The starting design is a nanobody, modelled against a purine/pyrimidine phosphoribosyltransferase from Helicobacter.

Target sequence: MRCFVCMAWSVKLLCRRCYADLAPRLQAHRLEDTPIYSFYVYDEVEFLLKSKYHLVGSRLLPLLALRVCGLLKPFLSKPLYALPIDDHIKRGYAHTAIIARALCTKSPCKPVYHKLRATKDVAYAGQSLAFREQNPKGFVFTGDPSLPYFVVDDILTTGTTLRQALKTLKATGAQVAFGVVLAKV

Starting nanobody: QVQLQESGGGTVQPGGSLKLSCSAAPESMSRVISVGWFRQAPGQEREFVAGIYLTNGYSYYADSVKGRFTISRDNAMNAVYLQMNSVKAEDTAVYYCAANRRLRGLRRPELYQYWGQGTQVTVSS

Modelled complex:
Amino acid sequence: MRCFVCMAWSVKLLCRRCYADLAPRLQAHRLEDTPIYSFYVYDEVEFLLKSKYHLVGSRLLPLLALRVCGLLKPFLSKPLYALPIDDHIKRGYAHTAIIARALCTKSPCKPVYHKLRATKDVAYAGQSLAFREQNPKGFVFTGDPSLPYFVVDDILTTGTTLRQALKTLKATGAQVAFGVVLAKV
Amino acid sequence: QVQLQESGGGTVQPGGSLKLSCSAAPESMSRVISVGWFRQAPGQEREFVAGIYLTNGYSYYADSVKGRFTISRDNAMNAVYLQMNSVKAEDTAVYYCAANRRLRGLRRPELYQYWGQGTQVTVSS
């Protein structure tokens, strides 16, 4: 096949050189009292992240996540449950679940699927902060609140979606140690 | 080594249009992954204008030029164009094209491997 980035002949979706060019960098952020960690600079991976809505995205997202398992490992001295945020209720697959599964492939964590879901189909792209605050996604948590979690999302932008999801988890008494995203805008 | 050549700069009235070109020898361009356009006004740092990935044509724009400028490539990938429409006085700058043979993103000028010499665009009535 051809490398998705450079179109050179490759046995893998990314050739060795383009894979090596993925330069993960751990950066810490904060949403209120919750630390959020990102692993890529958005500009450097935007090309790959935009594939998340295509069949190729089901292969590219695991590649990005697997690359950073070593950076996640120090935060997992006590095993945690990875909790993907699902706010795409009308799509055929949950891209955050794919990321969570890949992060936990070589790390001491276990993904917990379909337990934190939006109940409202509200699009925030192009909308003001006031609109987003007045039109929440209605997250519901149906998991075991006694387990220790970290939340998983793909991209941190304004943090509105992630903040809403964290508020839901706090209200149910669930323990959230931190959140992870692949990239921050 | 990629030797980039900009062309198409000049003087244009506000609201007018101008098309910039960035080209190199075909063998030089064959392994380029991305091209960016940057601009620099006197006393300012270079700023990102627009960028394109040559392998799939995905393009990105600075907010200040969205809807007015269009970046494109030819089918042989030997040249990249910046179509500048509805130009404003603030668009006056030296415009540079830059290229990468590595995956480094589009927006950060310090990450580009190869640079053209620049072409002046002046917007004046």
């Amino acid at each position: 096949m051809r490398c998705f980035v450079c179109m050179a002949w490759s046995v893998k979706l990314l050739c060795r050189r383009c894979y090596a060019d993925l330069a993960p960098r751990l950066q810490a952020h904060r949403l209120e009292d919750t630390p959020i960690y990102s692993f890529y600079v958005y500009d450097e991976v935007e090309f790959l992240l935009k594939s998340k809505y295509h069949l190729v995205g089901s292969r590219l997202l695991p590649l990005l996540a697997l690359r950073v398992c070593g950076l996640l490992k120090p935060f997992l001295s006590k095993p945690l449950y990875a909790l993907p945020i699902d706010d795409h209720i009308k799509r055929g697959y949950a891209h955050t679940a794919i990321i969570a599964r890949a992060l936990c492939t070589k790390s001491p964590c276990k993904p917990v699927y379909h337990k934190l879901r939006a109940t409202k189909d509200v699009a925030y792209a192009g909308q003001s902060l006031a609109f987003r605050e007045q039109n929440p996604k209605g997250f519901v948590f149906t998991g075991d609140p006694s387990l220790p979690y970290f939340v998983v999302d793909d991209i941190l932008t304004t943090g509105t979606t992630l903040r809403q999801a964290l508020k839901t988890l706090k209200a149910t008494g669930a323990q959230v140690a931190f959140g992870v995203v692949l990239a921050k805008v | 080594q990629v030797q980039l050549q900009e062309s198409g700069g000049g003087t244009v009235q506000p609201g007018g249009s101008l098309k910039l070109s960035c080209s190199a020898a075909p063998e030089s361009m064959s392994r380029v992954i991305s091209v960016g356009w940057f601009r620099q006004a006197p006393g300012q740092e270079r700023e990102f204008v627009a960028g394109i990935y040559l392998t799939n044509g995905y393009s990105y724009y600075a907010d200040s030029v969205k809807g007015r400028f269009t970046i494109s490539r030819d089918n042989a990938m030997n040249a990249v164009y910046l179509q500048m429409n509805s130009v404003k006085a603030e668009d006056t700058a030296v415009y540079y094209c830059a290229a990468n043979r590595r995956l480094r993103g589009l927006r950060r000028p310090e990450l580009y491997q190869y640079w053209g010499q620049g072409t002046q665009v002046t917007v004046s009535s």

Residues are numbered sequentially along each chain, not by an antibody scheme. All three of the binder's CDR loops reach the target. In CDR1, Ile33 rests on a target loop at Val5 and Cys6. In CDR2, Thr55 touches the same loop, Tyr53, Asn56 and Tyr58 gather around the target's Phe47, and Tyr60 lies against its Glu46 and Lys50. CDR3 brings the charge: Arg102, Arg107 and Arg108 form salt bridges with the target's helical residues Asp21, Asp43, Glu44 and Glu46.

Nothing here is measured in a lab: structures and outcomes alike are computed. Each mutant is built on the running best and compared with it, and every mutation is in the binder.

## Tyr60Phe and Arg107Tyr

Is binding better after Tyr60Phe and Arg107Tyr, or not?

Prediction: Not. It's far worse, and the mutant has no reliable placement on the target. Arg107 had salt bridges to the target's Asp43 and Glu46, which neutral tyrosine cannot make. Tyr60, against the target's Glu46 and Lys50, loses only a hydroxyl. The lost charge looks more serious, but the two mutations are not separated here.

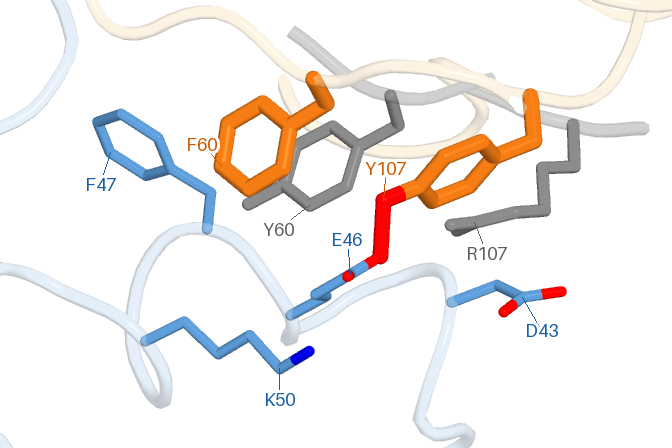
Arg107Tyr and Tyr60Phe near the target's Asp43, Glu46, Phe47 and Lys50, with old side chains in gray, new ones in orange and target residues in blue. Throughout, dashed lines are the polar contacts of just the one model drawn; a bond that most other predictions lack is treated as absent in the text.

## Leu103Arg and Leu106Tyr

After Leu103Arg and Leu106Tyr in CDR3, does binding go down?

Prediction: Yes, a long way, and no dependable pose emerges. Leu103 sat against the target's Val5, while the backbones of Leu103 and Leu106 hydrogen-bonded to the target's Asp21 and Asp43, respectively. A charge on a hydrophobic spot or a bulky ring in the loop could each disturb that fit.

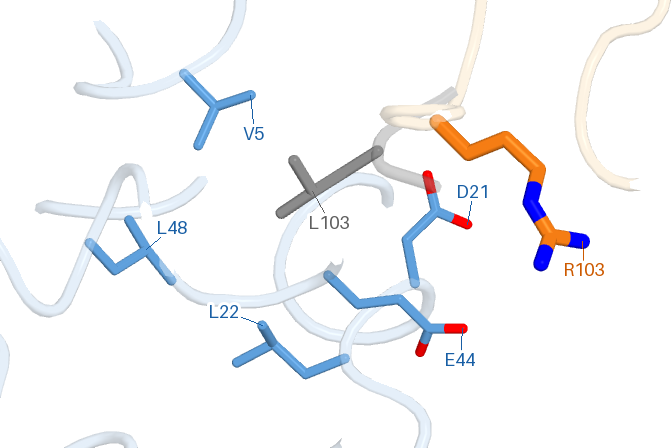
Leu103Arg, with the mutant laid onto the earlier pose, near the target's Val5, Asp21 and Leu22.

## Tyr53Ile and Arg107Leu

Would skipping Tyr53Ile with Arg107Leu mean missing a better binder?

Prediction: No. Binding declines steeply, leaving the pose uncertain. Isoleucine removes the CDR2 ring that lay on the target's Phe47, and leucine offers no charge to the target's Asp43 and Glu46. Either loss could matter.

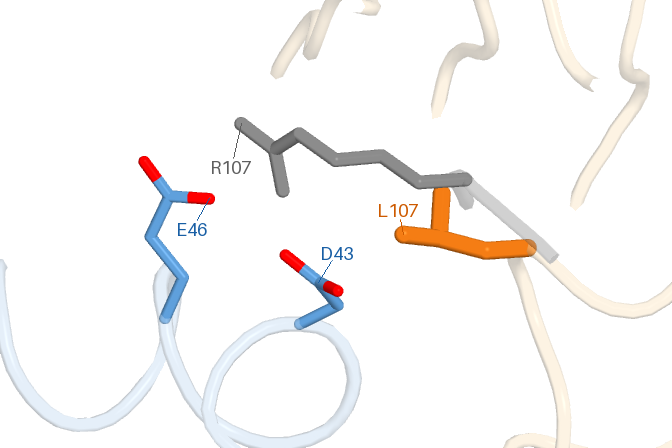
Arg107Leu beside the target's Asp43 and Glu46.

## Leu103Val and Gly105Lys

Do Leu103Val and Gly105Lys improve binding, or not?

Prediction: They make it much worse, with no trustworthy pose. Gly105 only grazed the target's Asp43 and Glu44, where lysine might seem a natural partner. But CDR3 may need glycine's flexibility, or the shorter valine may miss the target's Val5, which Leu103 reached.

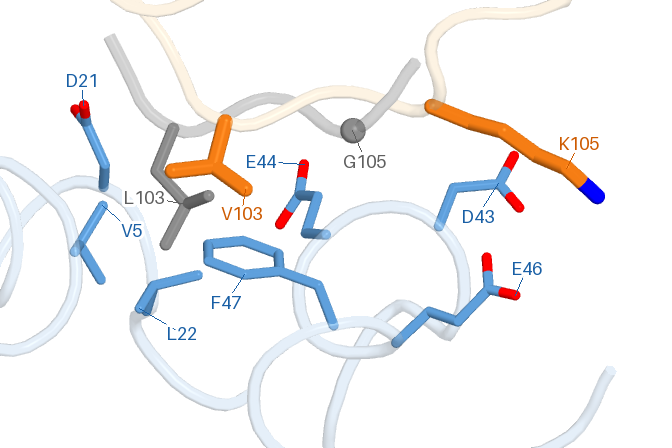
Leu103Val and Gly105Lys near the target's Val5, Asp21, Asp43 and Glu44.

## Arg101Glu and Leu111Ile

Does binding fall with Arg101Glu and Leu111Ile?

Prediction: No, it goes up instead. Arg101 had no lasting target contact, whereas Glu101 just brushes the target's Arg17. Ile111 gives up leucine's faint touch on the target's Glu44. Elsewhere in CDR3, Leu103 and Arg104 gain contacts with the target's Asp21, and Arg108 gains a salt bridge to Asp43 while leaving the like-charged Arg25.

An acid plausibly suits the neighborhood of Arg17 better than another arginine, though this mutant cannot divide the credit. Both mutations enter the running best.

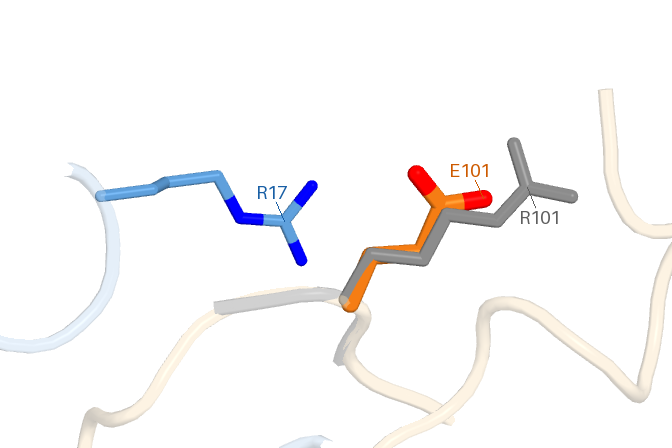
Arg101Glu beside the target's Arg17.

## Ser30Ala and Leu54Trp

If we left out Ser30Ala with Leu54Trp, would we miss a better binder?

Prediction: Yes, it binds better, and both mutations are carried forward. Neither position, in CDR1 and CDR2 respectively, holds a steady target contact before or after. The binder's Asn56 gains a hydrogen bond to the backbone of the target's Val5, while Thr55 comes off the target's Met7. The benefit may be indirect, through loop shape.

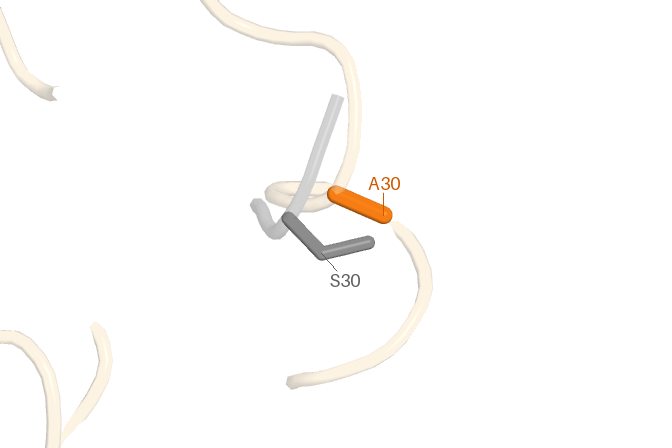
Ser30Ala, with the old binder laid onto the new pose and no target residue close enough to draw.

## Arg107Ile

Is binding stronger after Arg107Ile, or not?

Prediction: Not. It's far weaker. Arginine lay against the target's Asp43, hydrogen-bonded to it through the backbone, and formed salt bridges with both Asp43 and Glu46. Isoleucine keeps none of this, and the binder's Asn56 also loses its bonds to the target's Phe4 and Val5. This single mutation suggests that the acidic pair needs a long, positive partner at 107.

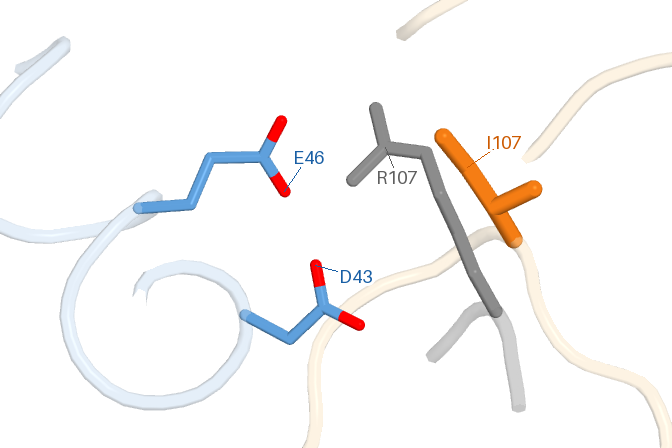
Arg107Ile beside the target's Asp43 and Glu46.

## Thr55Gly

After Thr55Gly, does binding drop?

Prediction: No, it rises, and Gly55 joins the running best. Threonine hydrogen-bonded to the backbone of the target's Val5 and leaned on Cys6, whereas glycine only skims that stretch. Meanwhile the binder's Arg31 and Ile33 settle against the target's Arg17. Removing the side chain may let the nanobody seat itself better, which would outweigh the lost bond.

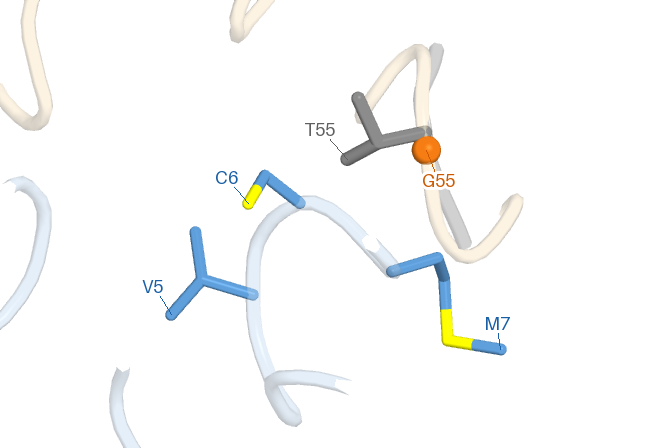
Thr55Gly beside the target's Val5, Cys6 and Met7.

## Gly105Tyr and Leu106Ile

Would passing over Gly105Tyr with Leu106Ile cost us a better binder?

Prediction: No, it binds much worse. Tyr105 gains a backbone hydrogen bond to the target's Glu44, but Ile106 loses the one leucine made to Asp43. Farther off, the binder's Arg31, Ile33 and Tyr58 stop resting on the target's Arg17, Val5 and Phe4, respectively. A reshaped CDR3 may be shifting the whole binder.

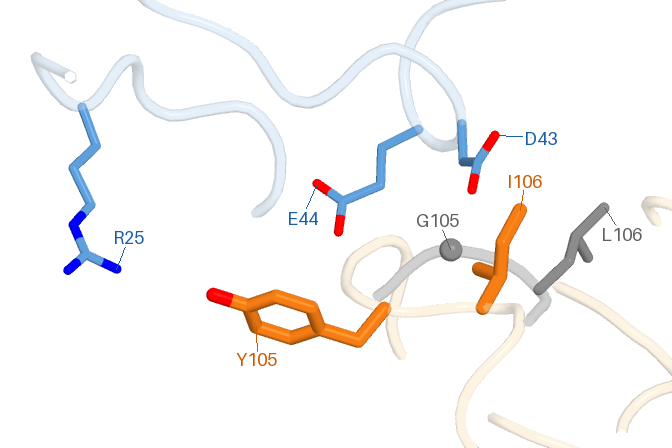
Gly105Tyr and Leu106Ile, with the old binder laid onto the new pose, near the target's Arg25, Asp43 and Glu44.

## Arg31Gln and Arg107Tyr

Is binding better with Arg31Gln and Arg107Tyr, or not?

Prediction: Not. It's far worse. In CDR1, Gln31 removes a like-charge pairing with the target's Arg17 and hydrogen-bonds to it, though it no longer lies against it. Tyr107 touches the target's Asp43 and hydrogen-bonds to Glu46, but both salt bridges are gone. Given Arg107Ile, the lost charge at 107 is the likelier cause.

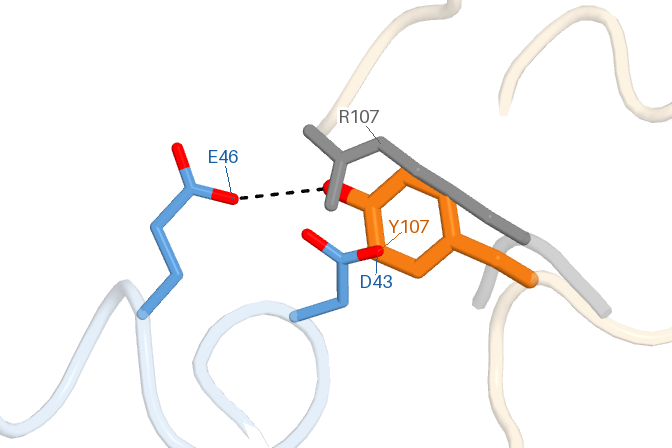
Arg107Tyr beside the target's Asp43 and Glu46.

## Tyr58His and Gly105Thr

Do Tyr58His and Gly105Thr send binding down?

Prediction: Yes, sharply. Tyr58 in CDR2 spanned the target's Phe4 and Phe47, while the smaller histidine keeps only Phe47. Thr105 adds hydrogen bonds to the target's Asp43 and Glu44, yet the binder's Leu103 leaves Phe47 and Ile33 leaves Val5. The new polar contacts apparently cannot repay the lost hydrophobic ones, whichever mutation is responsible.

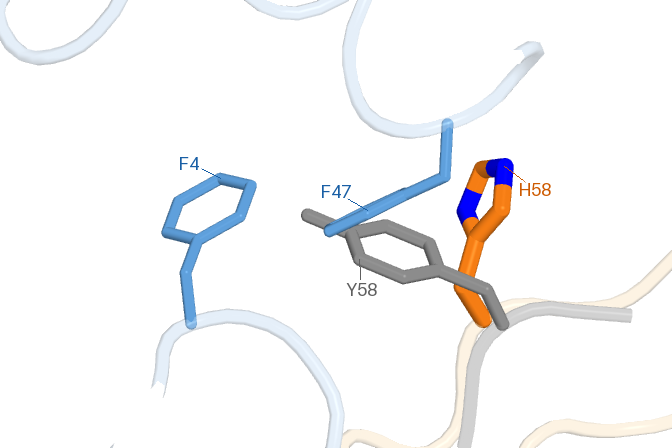
Tyr58His beside the target's Phe4 and Phe47.

## Ala30Ser and Glu101Arg

Would dropping the double reversion Ala30Ser and Glu101Arg mean missing a better binder?

Prediction: No, binding declines. Position 30 stays clear of the target. Arg101 keeps the backbone hydrogen bond that Glu101 now makes to the target's Arg17, but the binder's Ile33 slips off that residue. Bringing a positive charge back near Arg17 is a plausible cause.

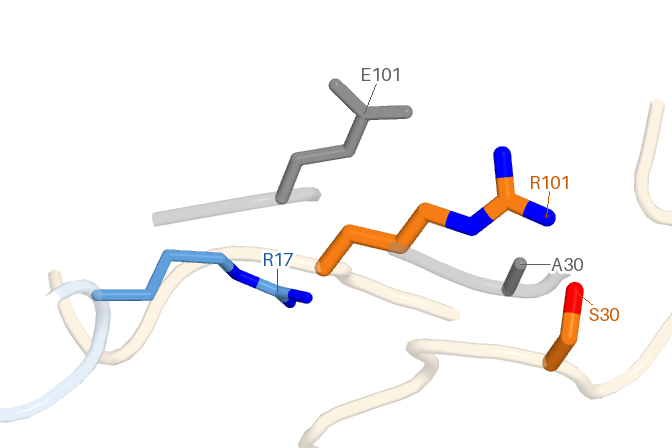
Glu101Arg and Ala30Ser, with the target's Arg17.

## Leu106Gln

Does Leu106Gln improve binding, or not?

Prediction: It makes it much worse. The backbone hydrogen bond to the target's Asp43 fades to a passing touch, and the binder's Arg31, Tyr58 and Tyr60 each lose a contact. Glutamine has the same backbone atoms, so leucine's side chain probably helps hold the loop in position.

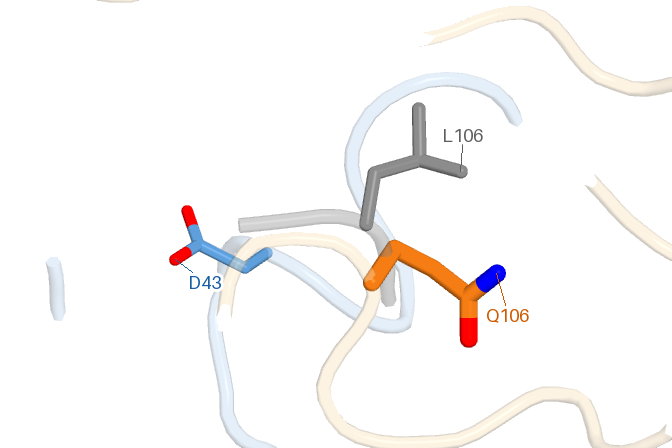
Leu106Gln beside the target's Asp43.

## Ala30Ser

With Ala30Ser alone, does binding go down?

Prediction: No, it stays about level, and the running best keeps Ala30. Neither residue makes a lasting target contact. That points to Glu101Arg as the cause of the double reversion's decline, and hints that Leu54Trp drove the earlier gain it shared with Ser30Ala.

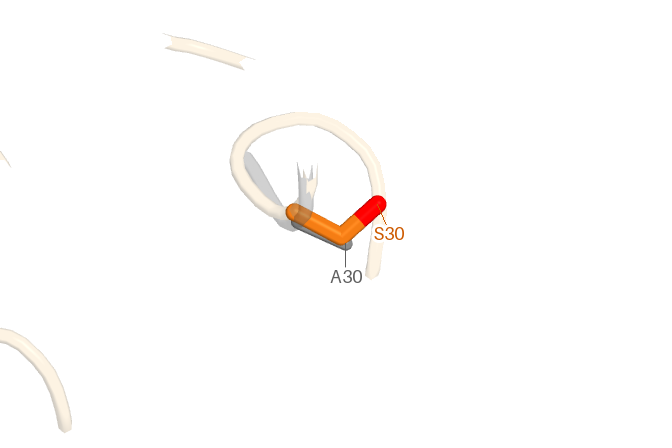
Ala30Ser, with no target residue close enough to draw.

## Arg102Val

Would leaving out Arg102Val mean missing a better binder?

Prediction: No, it binds worse. Valine still touches the target's Asp21 but cannot form arginine's salt bridge, and the binder's Arg104 loses its own bridge to Asp21 too. Contact alone seems a poor substitute for charge here.

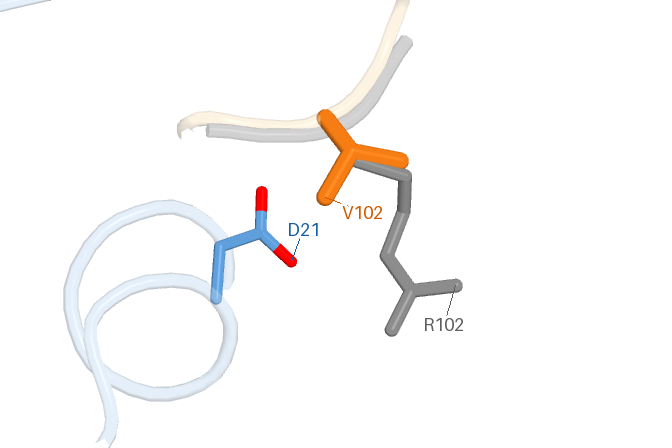
Arg102Val beside the target's Asp21.

## Leu106Arg

Is binding better after Leu106Arg, or not?

Prediction: Not. It's worse, though by less than with glutamine. Where leucine's backbone bonded to the target's Asp43, arginine forms salt bridges with Asp43 and Glu46. However, the binder's Ile33, Tyr58 and Tyr60 lose contacts with the target's Val5, Phe4 and Glu46, respectively. The charge may partly offset a poorer overall fit without leucine.

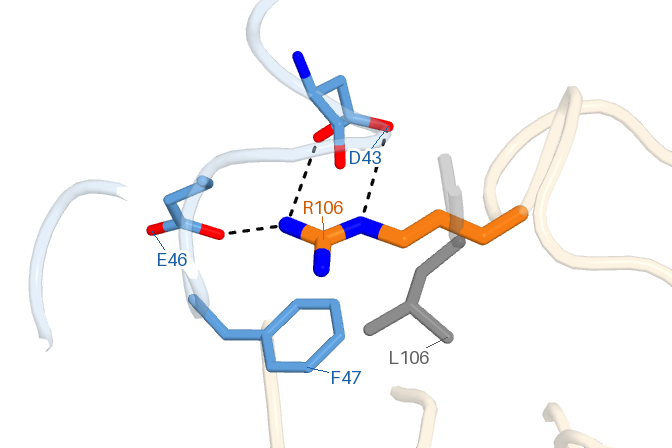
Leu106Arg near the target's Asp43, Glu46 and Phe47.

## Tyr53Phe

After Tyr53Phe, does binding weaken?

Prediction: Yes, it does. Phenylalanine keeps tyrosine's contact with the target's Phe47 and adds Val5. Nearby, the binder's Tyr58 trades the target's Phe4 for Glu46 and Lys50, and Tyr60 loses Glu46. The missing hydroxyl had no evident bond to the target, so the contacts do not fully explain the decline.

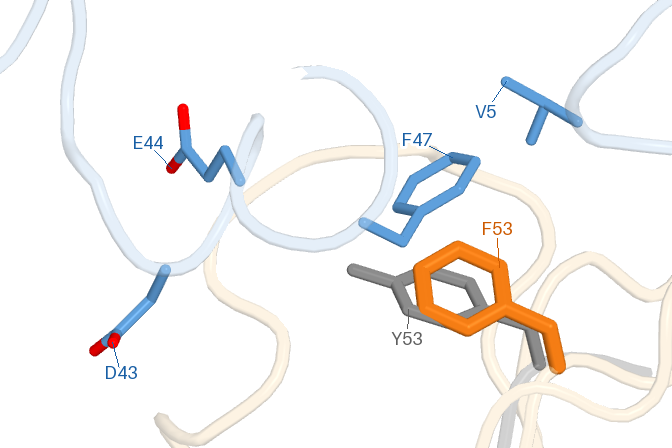
Tyr53Phe near the target's Val5, Asp43, Glu44 and Phe47.

## Glu101Gln and Arg102Asn

Would skipping Glu101Gln with Arg102Asn cost us a better binder?

Prediction: No, binding declines. Gln101 keeps the backbone hydrogen bond to the target's Arg17 but has no charge. Asn102 loses the salt bridge and hardly reaches the target's Asp21. That echoes Arg102Val, although neutralizing 101 may contribute.

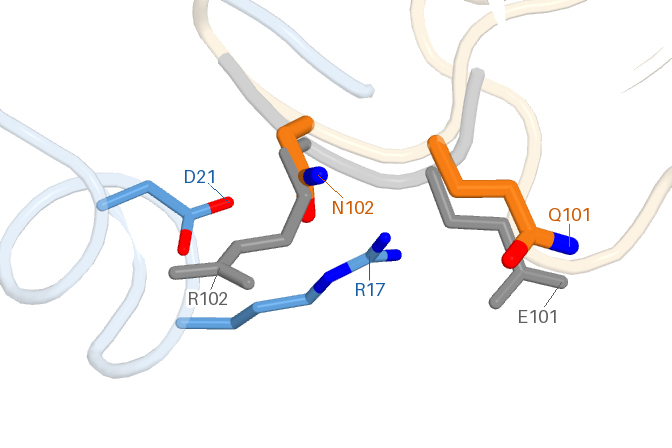
Glu101Gln and Arg102Asn beside the target's Arg17 and Asp21.

## What this target wants

The overall best design carries Ser30Ala, Leu54Trp, Thr55Gly, Arg101Glu and Leu111Ile. It is predicted to bind far better than the start, with a confidently modelled interface.

Final nanobody: QVQLQESGGGTVQPGGSLKLSCSAAPESMARVISVGWFRQAPGQEREFVAGIYWGNGYSYYADSVKGRFTISRDNAMNAVYLQMNSVKAEDTAVYYCAANERLRGLRRPEIYQYWGQGTQVTVSS

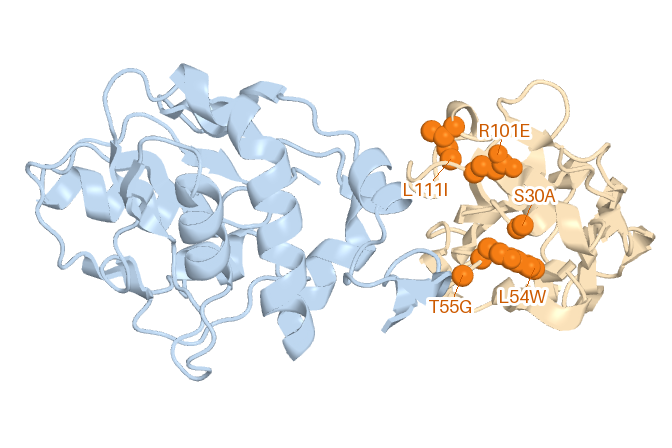
The final complex, with the target in pale blue, the binder in pale orange and side chains that differ from the start as orange spheres.

The predictions favor positive CDR3 side chains facing the target's acids, above all Arg107 at Asp43 and Glu46, and also Arg102 at Asp21. The binder's Arg104 and Arg108 add bridges to Asp21 and Glu44, though neither is tested by mutation. Near the target's Arg17, glutamate is preferred to arginine at binder position 101.

They also favor hydrophobic cover for the target's Phe4, Val5 and Phe47, supplied by the binder's Ile33, Leu103 and tyrosines 53, 58 and 60. Glycine suits position 55, beside Asn56 and its hydrogen bonds to the target's backbone, and Trp54 may help indirectly. Position 30 takes alanine or serine.

The predictions argue against removing the charge at 102 or 107, or replacing Tyr53 or Leu106. Leu103 and Gly105 are also best kept, although they are only ever changed alongside another residue. Above all, avoid buying a new hydrogen bond or salt bridge at the expense of the fit across the rest of the interface.